The target is catalase.

Target sequence: MTRIFKHLIRIIKHKYWVARYCFQLGLYWQGIVHDWSKFSYTEFSRSIKYWDDTISPLANEKNIHGYSETFLHHRGRNPHHYEYWVHSLDEGGVPAKMPRKYALELVCDYLAAGRTYNKDFTYGSEYNWWIKFLSSPRAIHPETKDFVTKCFRHLSAGGNIKYLLKIDYE

Starting nanobody, numbered sequentially rather than by an antibody scheme: QVQLVESGGGLVQSGDSLRLSCTASGRLFDMLAIGWYRQAPGKRRELVADINQGGITVYADSVKGRFTISRDNTKDTVYLQMNSLKPEDTAVYYCNAYNVEEESYYWGKGTQVTVSS

Computed backbone of the complex, before any changes:
């Protein structure tokens, strides 16, 4: 009971921030439907099972088992995750460039995660987090990497969020 | 509108220090985010460090703890103090300025840093 309510509250808080950012970028439908798969039986039930007050259920599941089945299910249904765009039909994973609308939703998702989990959130702390995030090998297309980095640099410099619509990215 | 002049590059030995300077000429230094990028032969240009007009700094993980970026608004200059240099730091270092109000980017011509074993 308590885990179910705590999980619902966390989902709702995160979806609120994603929607708030997405709406400023004209991404109205994406803001509404963001992470809808979290209400699927697989993702919801496992998130309750692996609930933790201090870390995400995905992180806790990974710590226990060495991987998170919940995350694997989630990324396969959510194009705003860069892992969704890793083409694995051939022998190696090759990152495809994210379509602009999903790269923007990824930025909104990461900002919302900062709002949800970092009580000292600033656009500067998010830019720092992104650069540290990139220090590990990631299957992210170089052009997508560059676009997202420009987005966080702009926001960290106090820029208007609507300008992200104008940053070069095809 | 904004011209960037880098200085301070050179040839040094592993473990040495260098200080790079990026001086902005033109009218709007106080509005610029200024960063250092580097490009080794055959590699993509990569971020080294960035500092915005509010003093927020970002460092690539490979240089964190060794490099320090700072700005002196009285001299319209951004500095990159590079300590404990390694051969892997060998590259052309470029200054980049971003004007958030104009939403424009400016590049310097670059300065060579070479670190020998």
């Amino acid at each position: 009971m308590t885990r179910i309510f705590k999980h619902l509250i966390r989902i709702i808080k995160h979806k609120y921030w994603v929607a708030r950012y997405c709406f400023q970028l004209g991404l109205y439908w994406q803001g509404i439907v963001h992470d809808w798969s979290k209400f699927s039986y697989t993702e919801f039930s496992r998130s309750i099972k692996y609930w933790d007050d201090t870390i995400s259920p995905l992180a806790n599941e990974k710590n226990i088992h060495g991987y998170s089945e919940t995350f694997l299910h989630h990324r396969g249904r959510n194009p705003h995750h860069y892992e969704y765009w890793v083409h694995s039909l051939d022998e190696g994973g090759v990152p495809a460039k994210m379509p602009r609308k999903y790269a923007l939703e990824l930025v909104c998702d990461y900002l919302a995660a900062g709002r949800t989990y970092n009580k000292d959130f600033t656009y500067g702390s998010e830019y720092n987090w992104w650069i540290k995030f990139l220090s590990s090998p990631r299957a992210i297309h170089p052009e997508t990497k560059d676009f997202v980095t420009k987005c966080f640099r702009h926001l960290s410099a106090g820029g208007n969020i609507k300008y992200l619509l104008k940053i070069d990215y095809e | 509108q904004v011209q960037l002049v880098e200085s301070g590059g050179g040839l040094v030995q592993s473990g040495d220090s260098l200080r790079l300077s990026c001086t902005a000429s033109g009218r709007l230094f106080d509005m610029l985010a200024i960063g250092w990028y580097r490009q080794a032969p055959g590699k993509r240009r990569e971020l080294v460090a960035d500092i915005n007009q509010g003093g927020i700094t970002v460092y690539a993980d490979s240089v964190k703890g060794r490099f320090t970026i700072s700005r002196d608004n009285t001299k319209d200059t951004v500095y990159l103090q590079m300590n404990s240099l390694k051969p892997e730091d060998t590259a052309v270092y470029y200054c980049n300025a971003y004007n958030v109000e104009e939403e424009s980017y400016y590049w310097g011509k670059g300065t060579q840093v070479t670190v020998s074993s």

Every structure here, and every gain, loss or lack of change in binding, is computed rather than measured.

## Step 1: CDR3

Changing the binder's tyrosine 98 to alanine and tyrosine 105 to arginine is predicted to weaken binding greatly. Tyr98 lies against the target's His154 and hydrogen-bonds to it, and alanine can do neither. Arg105 would also bring positive charge near the target's Lys150 and Arg153. No reliable pose emerges, so either could be responsible.

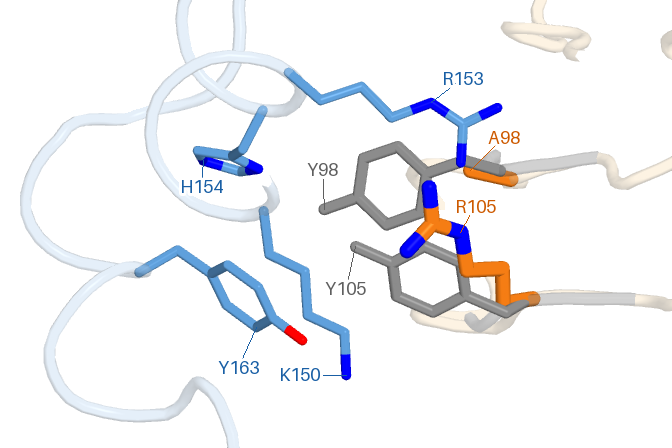
Tyrosine 98 to alanine and tyrosine 105 to arginine, overlaid on the earlier pose near target Lys150, Arg153 and His154, with old side chains gray, new ones orange and target residues blue. In every panel, a dashed line is a polar contact in that particular model; a bond that most other predictions lack is treated as absent in the text.

## Step 2: CDR1 and CDR2

With glycine 35 to glutamate and valine 58 to isoleucine, the nanobody ranks far worse and has no dependable placement. Val58 nestles against the target's Tyr127, Asn128 and Ile131, while Gly35 only grazes its Arg153. Glutamate might seem a natural partner for that arginine, but perhaps one or both larger side chains lack room.

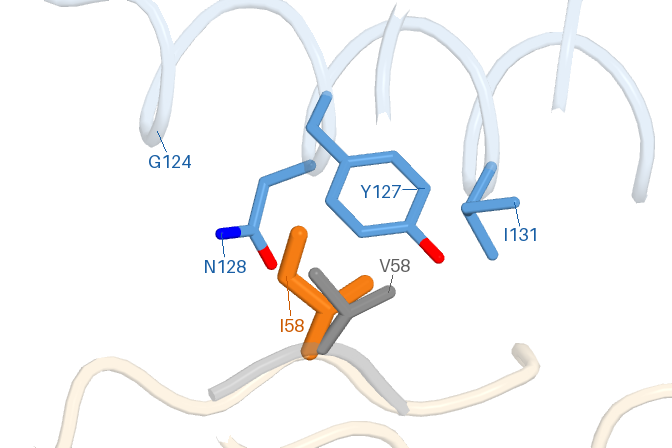
Valine 58 to isoleucine, overlaid on the earlier pose beside target Tyr127, Asn128 and Ile131.

## Step 3: CDR2 and CDR3

Tyrosine 59 to histidine and tyrosine 98 to arginine make the nanobody much less likely to bind, by the model. Tyr59 only brushes the target's Asn128 and Ile131. The likelier cause is Arg98, which removes the ring against target His154 and puts a like charge near target Arg153, though no trustworthy pose confirms this.

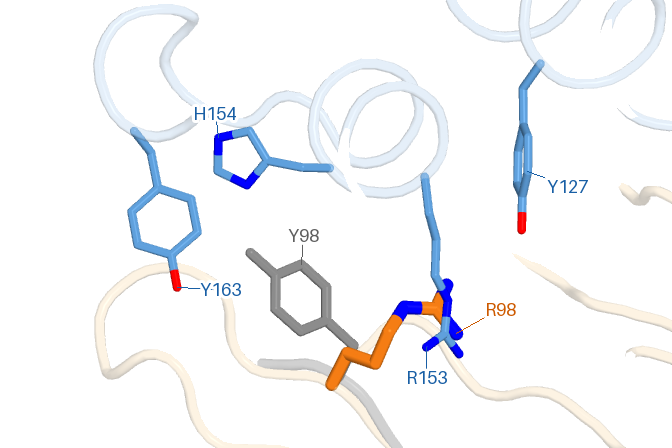
Tyrosine 98 to arginine, overlaid on the earlier pose near target Arg153 and His154.

## Step 4: CDR3

Tyrosine 98 to aspartate, valine 100 to tryptophan and tyrosine 105 to alanine give what is expected to be a much weaker binder. Its placement is uncertain. Aspartate can hydrogen-bond but cannot cover the target's His154 as a ring does, and tryptophan may be too bulky where Val100 meets the target's Ala157.

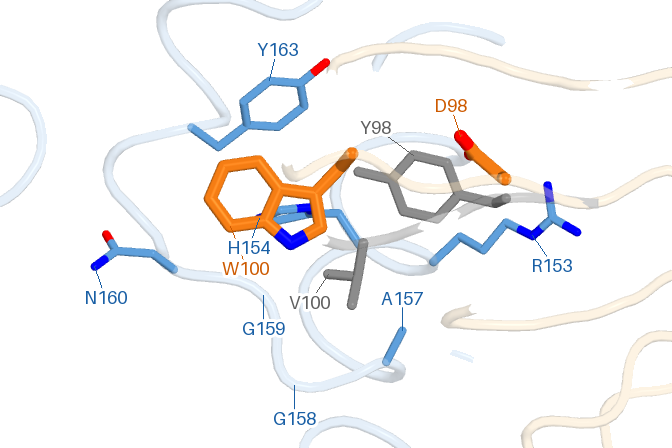
Valine 100 to tryptophan and tyrosine 98 to aspartate, overlaid on the earlier pose near target His154 and Ala157.

## Step 5: CDR3

After glutamate 103 to aspartate and tyrosine 105 to asparagine, the design ranks about the same. Glu103 rests on the target's Tyr163 and hydrogen-bonds to it through the backbone, whereas the shorter aspartate only skims it. Asn105, like the tyrosine, makes little contact. Possibly in compensation, binder Arg44 gains a salt bridge to target Asp146, and binder Val100 settles against target His154. The starting nanobody remains the best design so far.

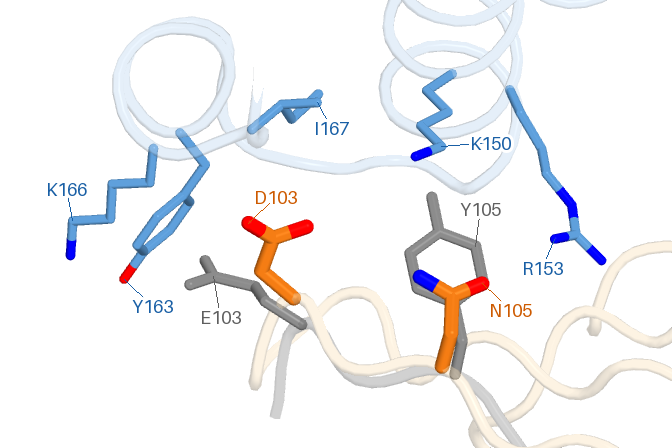
Glutamate 103 to aspartate and tyrosine 105 to asparagine, near target Lys150, Arg153 and Tyr163.

## Step 6: All three CDRs

Predicted binding weakens sharply with glycine 35 to glutamate, asparagine 52 to isoleucine and asparagine 96 to methionine. Asn52 hydrogen-bonds to the backbone of the target's Ser156, and Asn96 to its Arg153. Hydrophobic replacements would leave those polar groups without their partners, which, along with crowding from Glu35, may explain why no convincing complex forms.

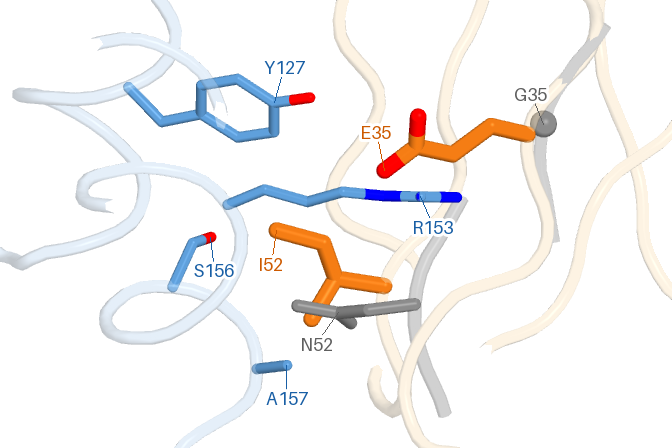
Asparagine 52 to isoleucine and glycine 35 to glutamate, overlaid on the earlier pose near target Arg153, Ser156 and Ala157.

## Step 7: CDR3

Here tyrosine 98 and tyrosine 105 both change to phenylalanine, and the variant ranks far worse. Only the hydroxyl groups go, yet the model can no longer place the nanobody reliably. Suspicion falls on Tyr98, which hydrogen-bonds to the target's His154, since Tyr105 is peripheral and was replaced without net cost in step 5.

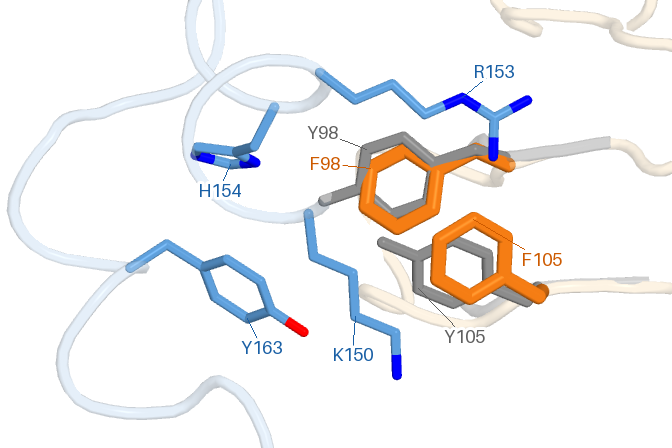
Tyrosines 98 and 105 to phenylalanine, overlaid on the earlier pose near target Lys150, Arg153 and His154.

## Step 8: CDR2 and CDR3

Isoleucine 56 to proline, tyrosine 98 to phenylalanine and tyrosine 105 to histidine leave the design far less likely to bind, by the model. The pose is doubtful. Phe98 again cannot hydrogen-bond to the target's His154, and proline may distort CDR2 where Ile56 skirts the target's Gly124, Asn128 and Ser156.

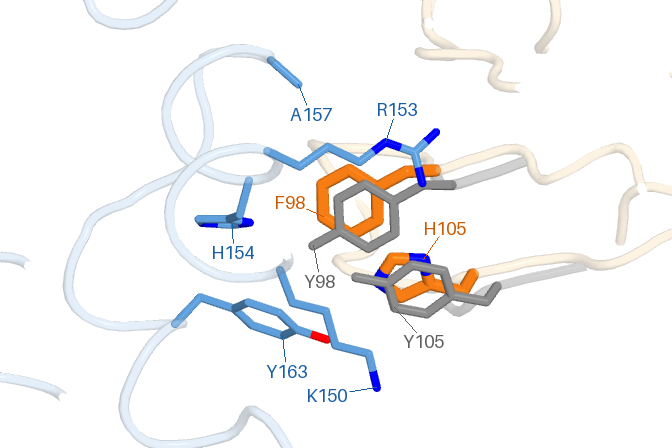
Tyrosine 98 to phenylalanine and tyrosine 105 to histidine, near target Lys150, Arg153 and His154.

## Step 9: CDR2 and CDR3

A much weaker binder is expected from tyrosine 59 to glutamine with tyrosine 98 to phenylalanine. Tyr105 is intact this time and the pose is still unreliable. That adds to the case for Tyr98's hydroxyl, although Tyr59 could be supporting the binder's own fold.

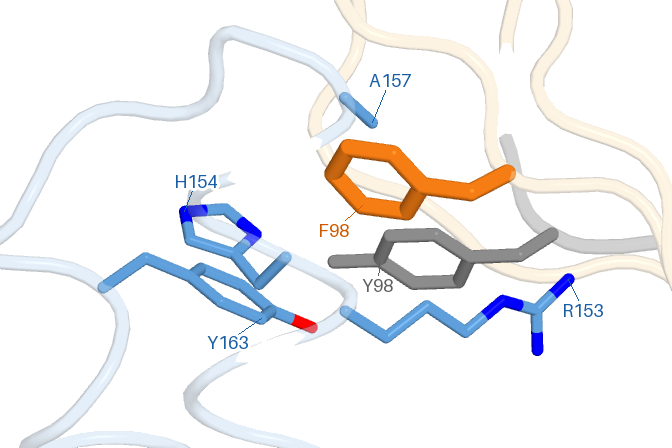
Tyrosine 98 to phenylalanine, near target Arg153, His154 and Ala157.

## Step 10: CDR1 and CDR2

Glycine 35 to proline, aspartate 50 to glutamate and isoleucine 56 to leucine rank far worse together, with no settled pose. Asp50 forms a salt bridge with the target's Arg153 and a hydrogen bond with its Tyr127. Glutamate keeps the charge but may overreach, and Pro35 could disrupt the strand it sits in.

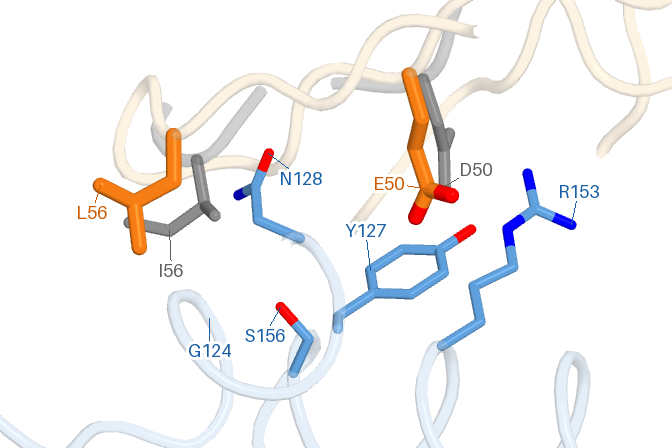
Aspartate 50 to glutamate and isoleucine 56 to leucine, overlaid on the earlier pose near target Tyr127, Asn128 and Arg153.

## Step 11: CDR2

Combining glutamine 53 to leucine, isoleucine 56 to alanine and tyrosine 59 to glutamine is predicted to weaken binding severely. Gln53 hydrogen-bonds to the backbone of the target's Ala157, which a leucine side chain cannot do. The other two positions touch the target only lightly, and without a credible pose their share is unclear.

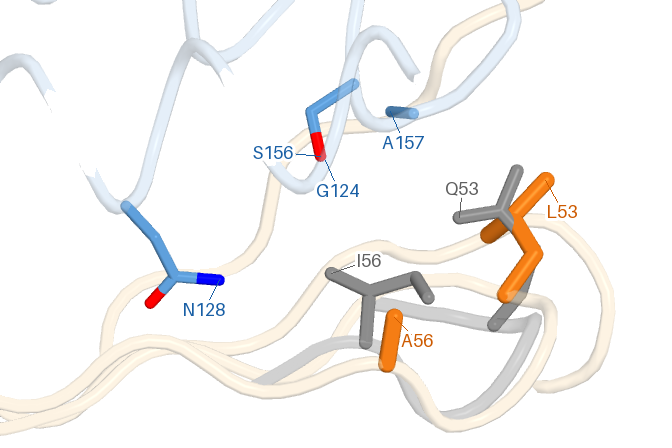
Isoleucine 56 to alanine and glutamine 53 to leucine, near target Gly124, Asn128 and Ala157.

## Step 12: CDR2 and CDR3

Combining isoleucine 56 to phenylalanine and valine 100 to proline is predicted to strengthen binding. Where isoleucine hardly reached, Phe56 lies against the target's Gly124 and Asn128, plausibly because glycine leaves an open surface for a flat ring. Pro100 keeps valine's contact with target Ala157 and may stiffen CDR3.

Binder Asp50 and Gln53 also pack more closely on target Tyr127 and Ala157 respectively, while binder Thr57 loses its backbone hydrogen bond to target Asn128. Neither change can be credited alone, and both carry forward in the new best design so far.

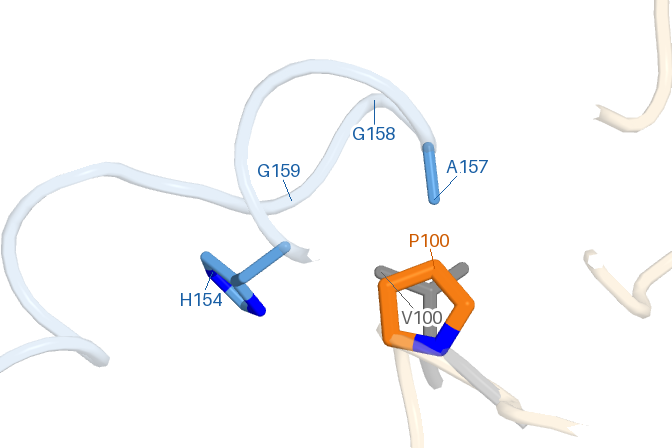
Valine 100 to proline, near target His154 and Ala157.

## Step 13: All three CDRs

Alanine 33 to arginine, aspartate 50 to tryptophan and tyrosine 98 to serine rank far worse than the step 12 design, and the complex is poorly defined. Ala33's backbone hydrogen-bonds to the target's Arg153, so Arg33 would put positive charge beside that residue just as Trp50 removes its salt bridge. Serine is probably too short to cover target His154.

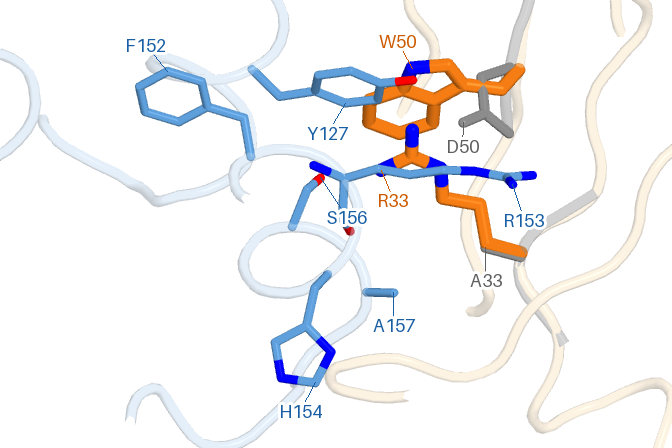
Aspartate 50 to tryptophan and alanine 33 to arginine, overlaid on the earlier pose near target Tyr127 and Arg153.

## Step 14: CDR2

By the model, binding becomes much less likely with aspartate 50 to phenylalanine, phenylalanine 56 to isoleucine and valine 58 to tryptophan. No clear pose survives. The starting design accommodated Ile56, so the likelier problems are losing the charge opposite target Arg153 and forcing tryptophan against target Tyr127, Asn128 and Ile131.

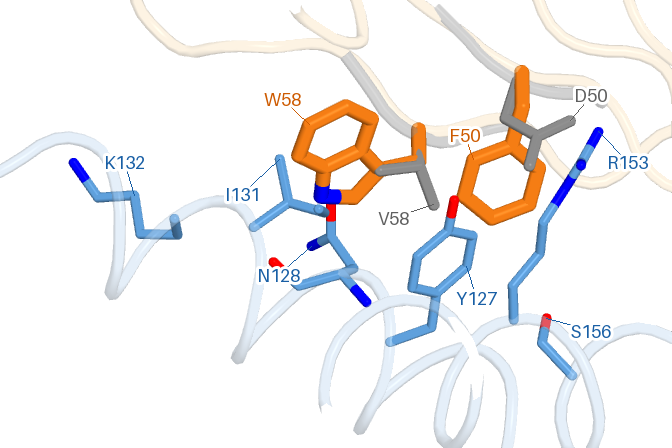
Aspartate 50 to phenylalanine and valine 58 to tryptophan, overlaid on the earlier pose near target Tyr127, Ile131 and Arg153.

## Step 15: CDR2 and CDR3

Tyrosine 59 to leucine with tyrosine 98 to phenylalanine is expected to make a far weaker binder. This time there is a pose to read. Leu59 grazes the target's Ile131 just as tyrosine did. Phe98 lies against the target's His154 and Ala157 but has no hydrogen bond to the histidine, and a new one from binder Tyr37 to target Arg153 does not appear to compensate. This is the clearest hint that Tyr98's hydroxyl matters, though it is still not isolated.

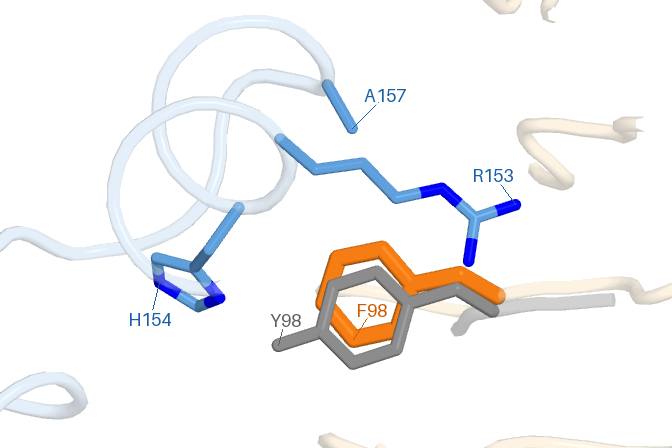
Tyrosine 98 to phenylalanine, beside target Arg153, His154 and Ala157.

## Step 16: CDR2 and CDR3

The variant with aspartate 50 to asparagine, phenylalanine 56 to aspartate and glutamate 103 to aspartate ranks far worse. It cannot be placed with any certainty. Asn50 keeps the size but loses the charge facing target Arg153, and Asp56 gives up the ring against target Gly124 and Asn128. Asp103, tolerated in step 5, is the least likely cause.

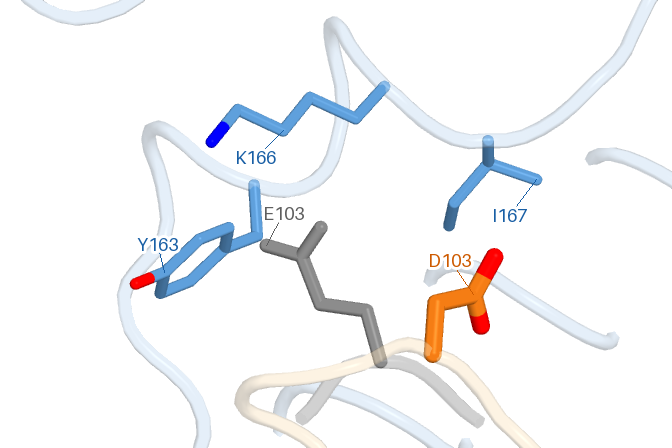
Glutamate 103 to aspartate, near target Tyr163, Lys166 and Ile167.

## Step 17: CDR1 and CDR3

The variant with leucine 28 to aspartate, isoleucine 34 to methionine and glutamate 103 to valine ranks better. Glu103 rested on the target's Tyr163 and Lys166, and valine keeps these contacts while adding Ile167, suggesting that this patch suits a hydrophobic side chain. Binder Tyr98 now also packs against target Arg153, and binder Tyr105 against target Lys150, although binder Asp50 loses its hydrogen bond to target Tyr127.

Position 28 makes no lasting contact before or after, and position 34 still just brushes target Arg153, so the contacts do not show what they contribute. All three changes are kept.

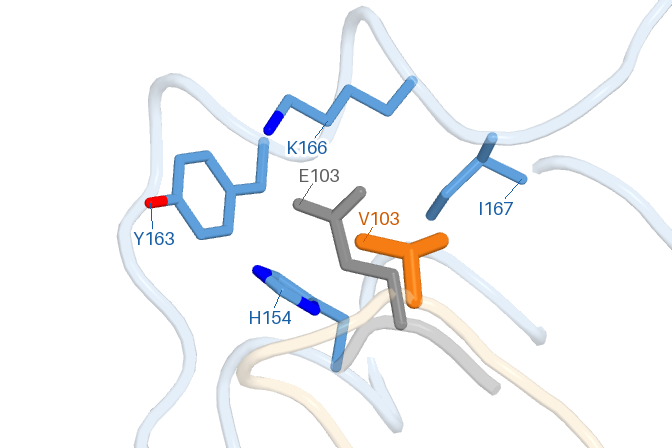
Glutamate 103 to valine, beside target Tyr163, Lys166 and Ile167.

## What the target wants

The best design overall combines steps 12 and 17. It ranks far better than the start, and its predicted interface is confident.

Final sequence: QVQLVESGGGLVQSGDSLRLSCTASGRDFDMLAMGWYRQAPGKRRELVADINQGGFTVYADSVKGRFTISRDNTKDTVYLQMNSLKPEDTAVYYCNAYNPEEVSYYWGKGTQVTVSS

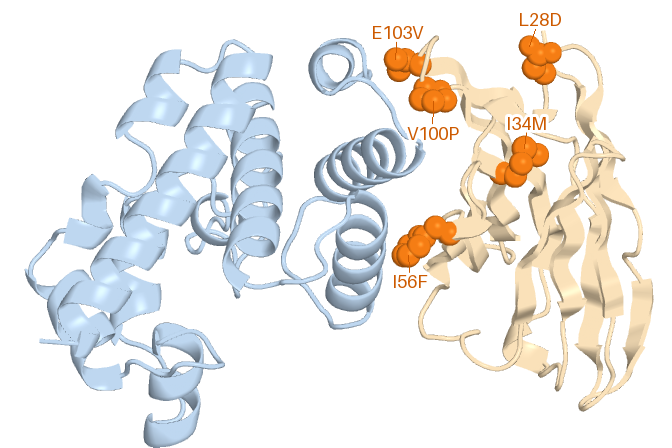
The whole final complex, with the target pale blue, the binder pale orange and side chains that differ from the start as orange spheres.

The predictions favor a precise polar center around the target's Arg153 and His154. The binder supplies a short acid, Asp50, and an amide, Asn96, for the arginine, and Tyr98's ring and hydroxyl for the histidine. Its Asn52 and Gln53 hydrogen-bond to the target backbone at Ser156 and Ala157.

Around that center, they favor closely fitted nonpolar side chains: binder Phe56 on target Gly124 and Asn128, Val58 on target Tyr127, Asn128 and Ile131, Pro100 on target Ala157, and Val103 on target Tyr163, Lys166 and Ile167. Binder Leu47, Asp61 and Tyr105 complete the rim against target Ile131, Ser135 and Lys150 respectively.

They argue against replacing the binder's Asp50 or Tyr98, even conservatively, adding positive charge near the target's Arg153, or making the hydrogen-bonding amides hydrophobic. Variants that enlarge binder Gly35 or Val58, or replace Tyr59, also rank far worse. Since every step combines changes, these preferences for individual positions remain inferences.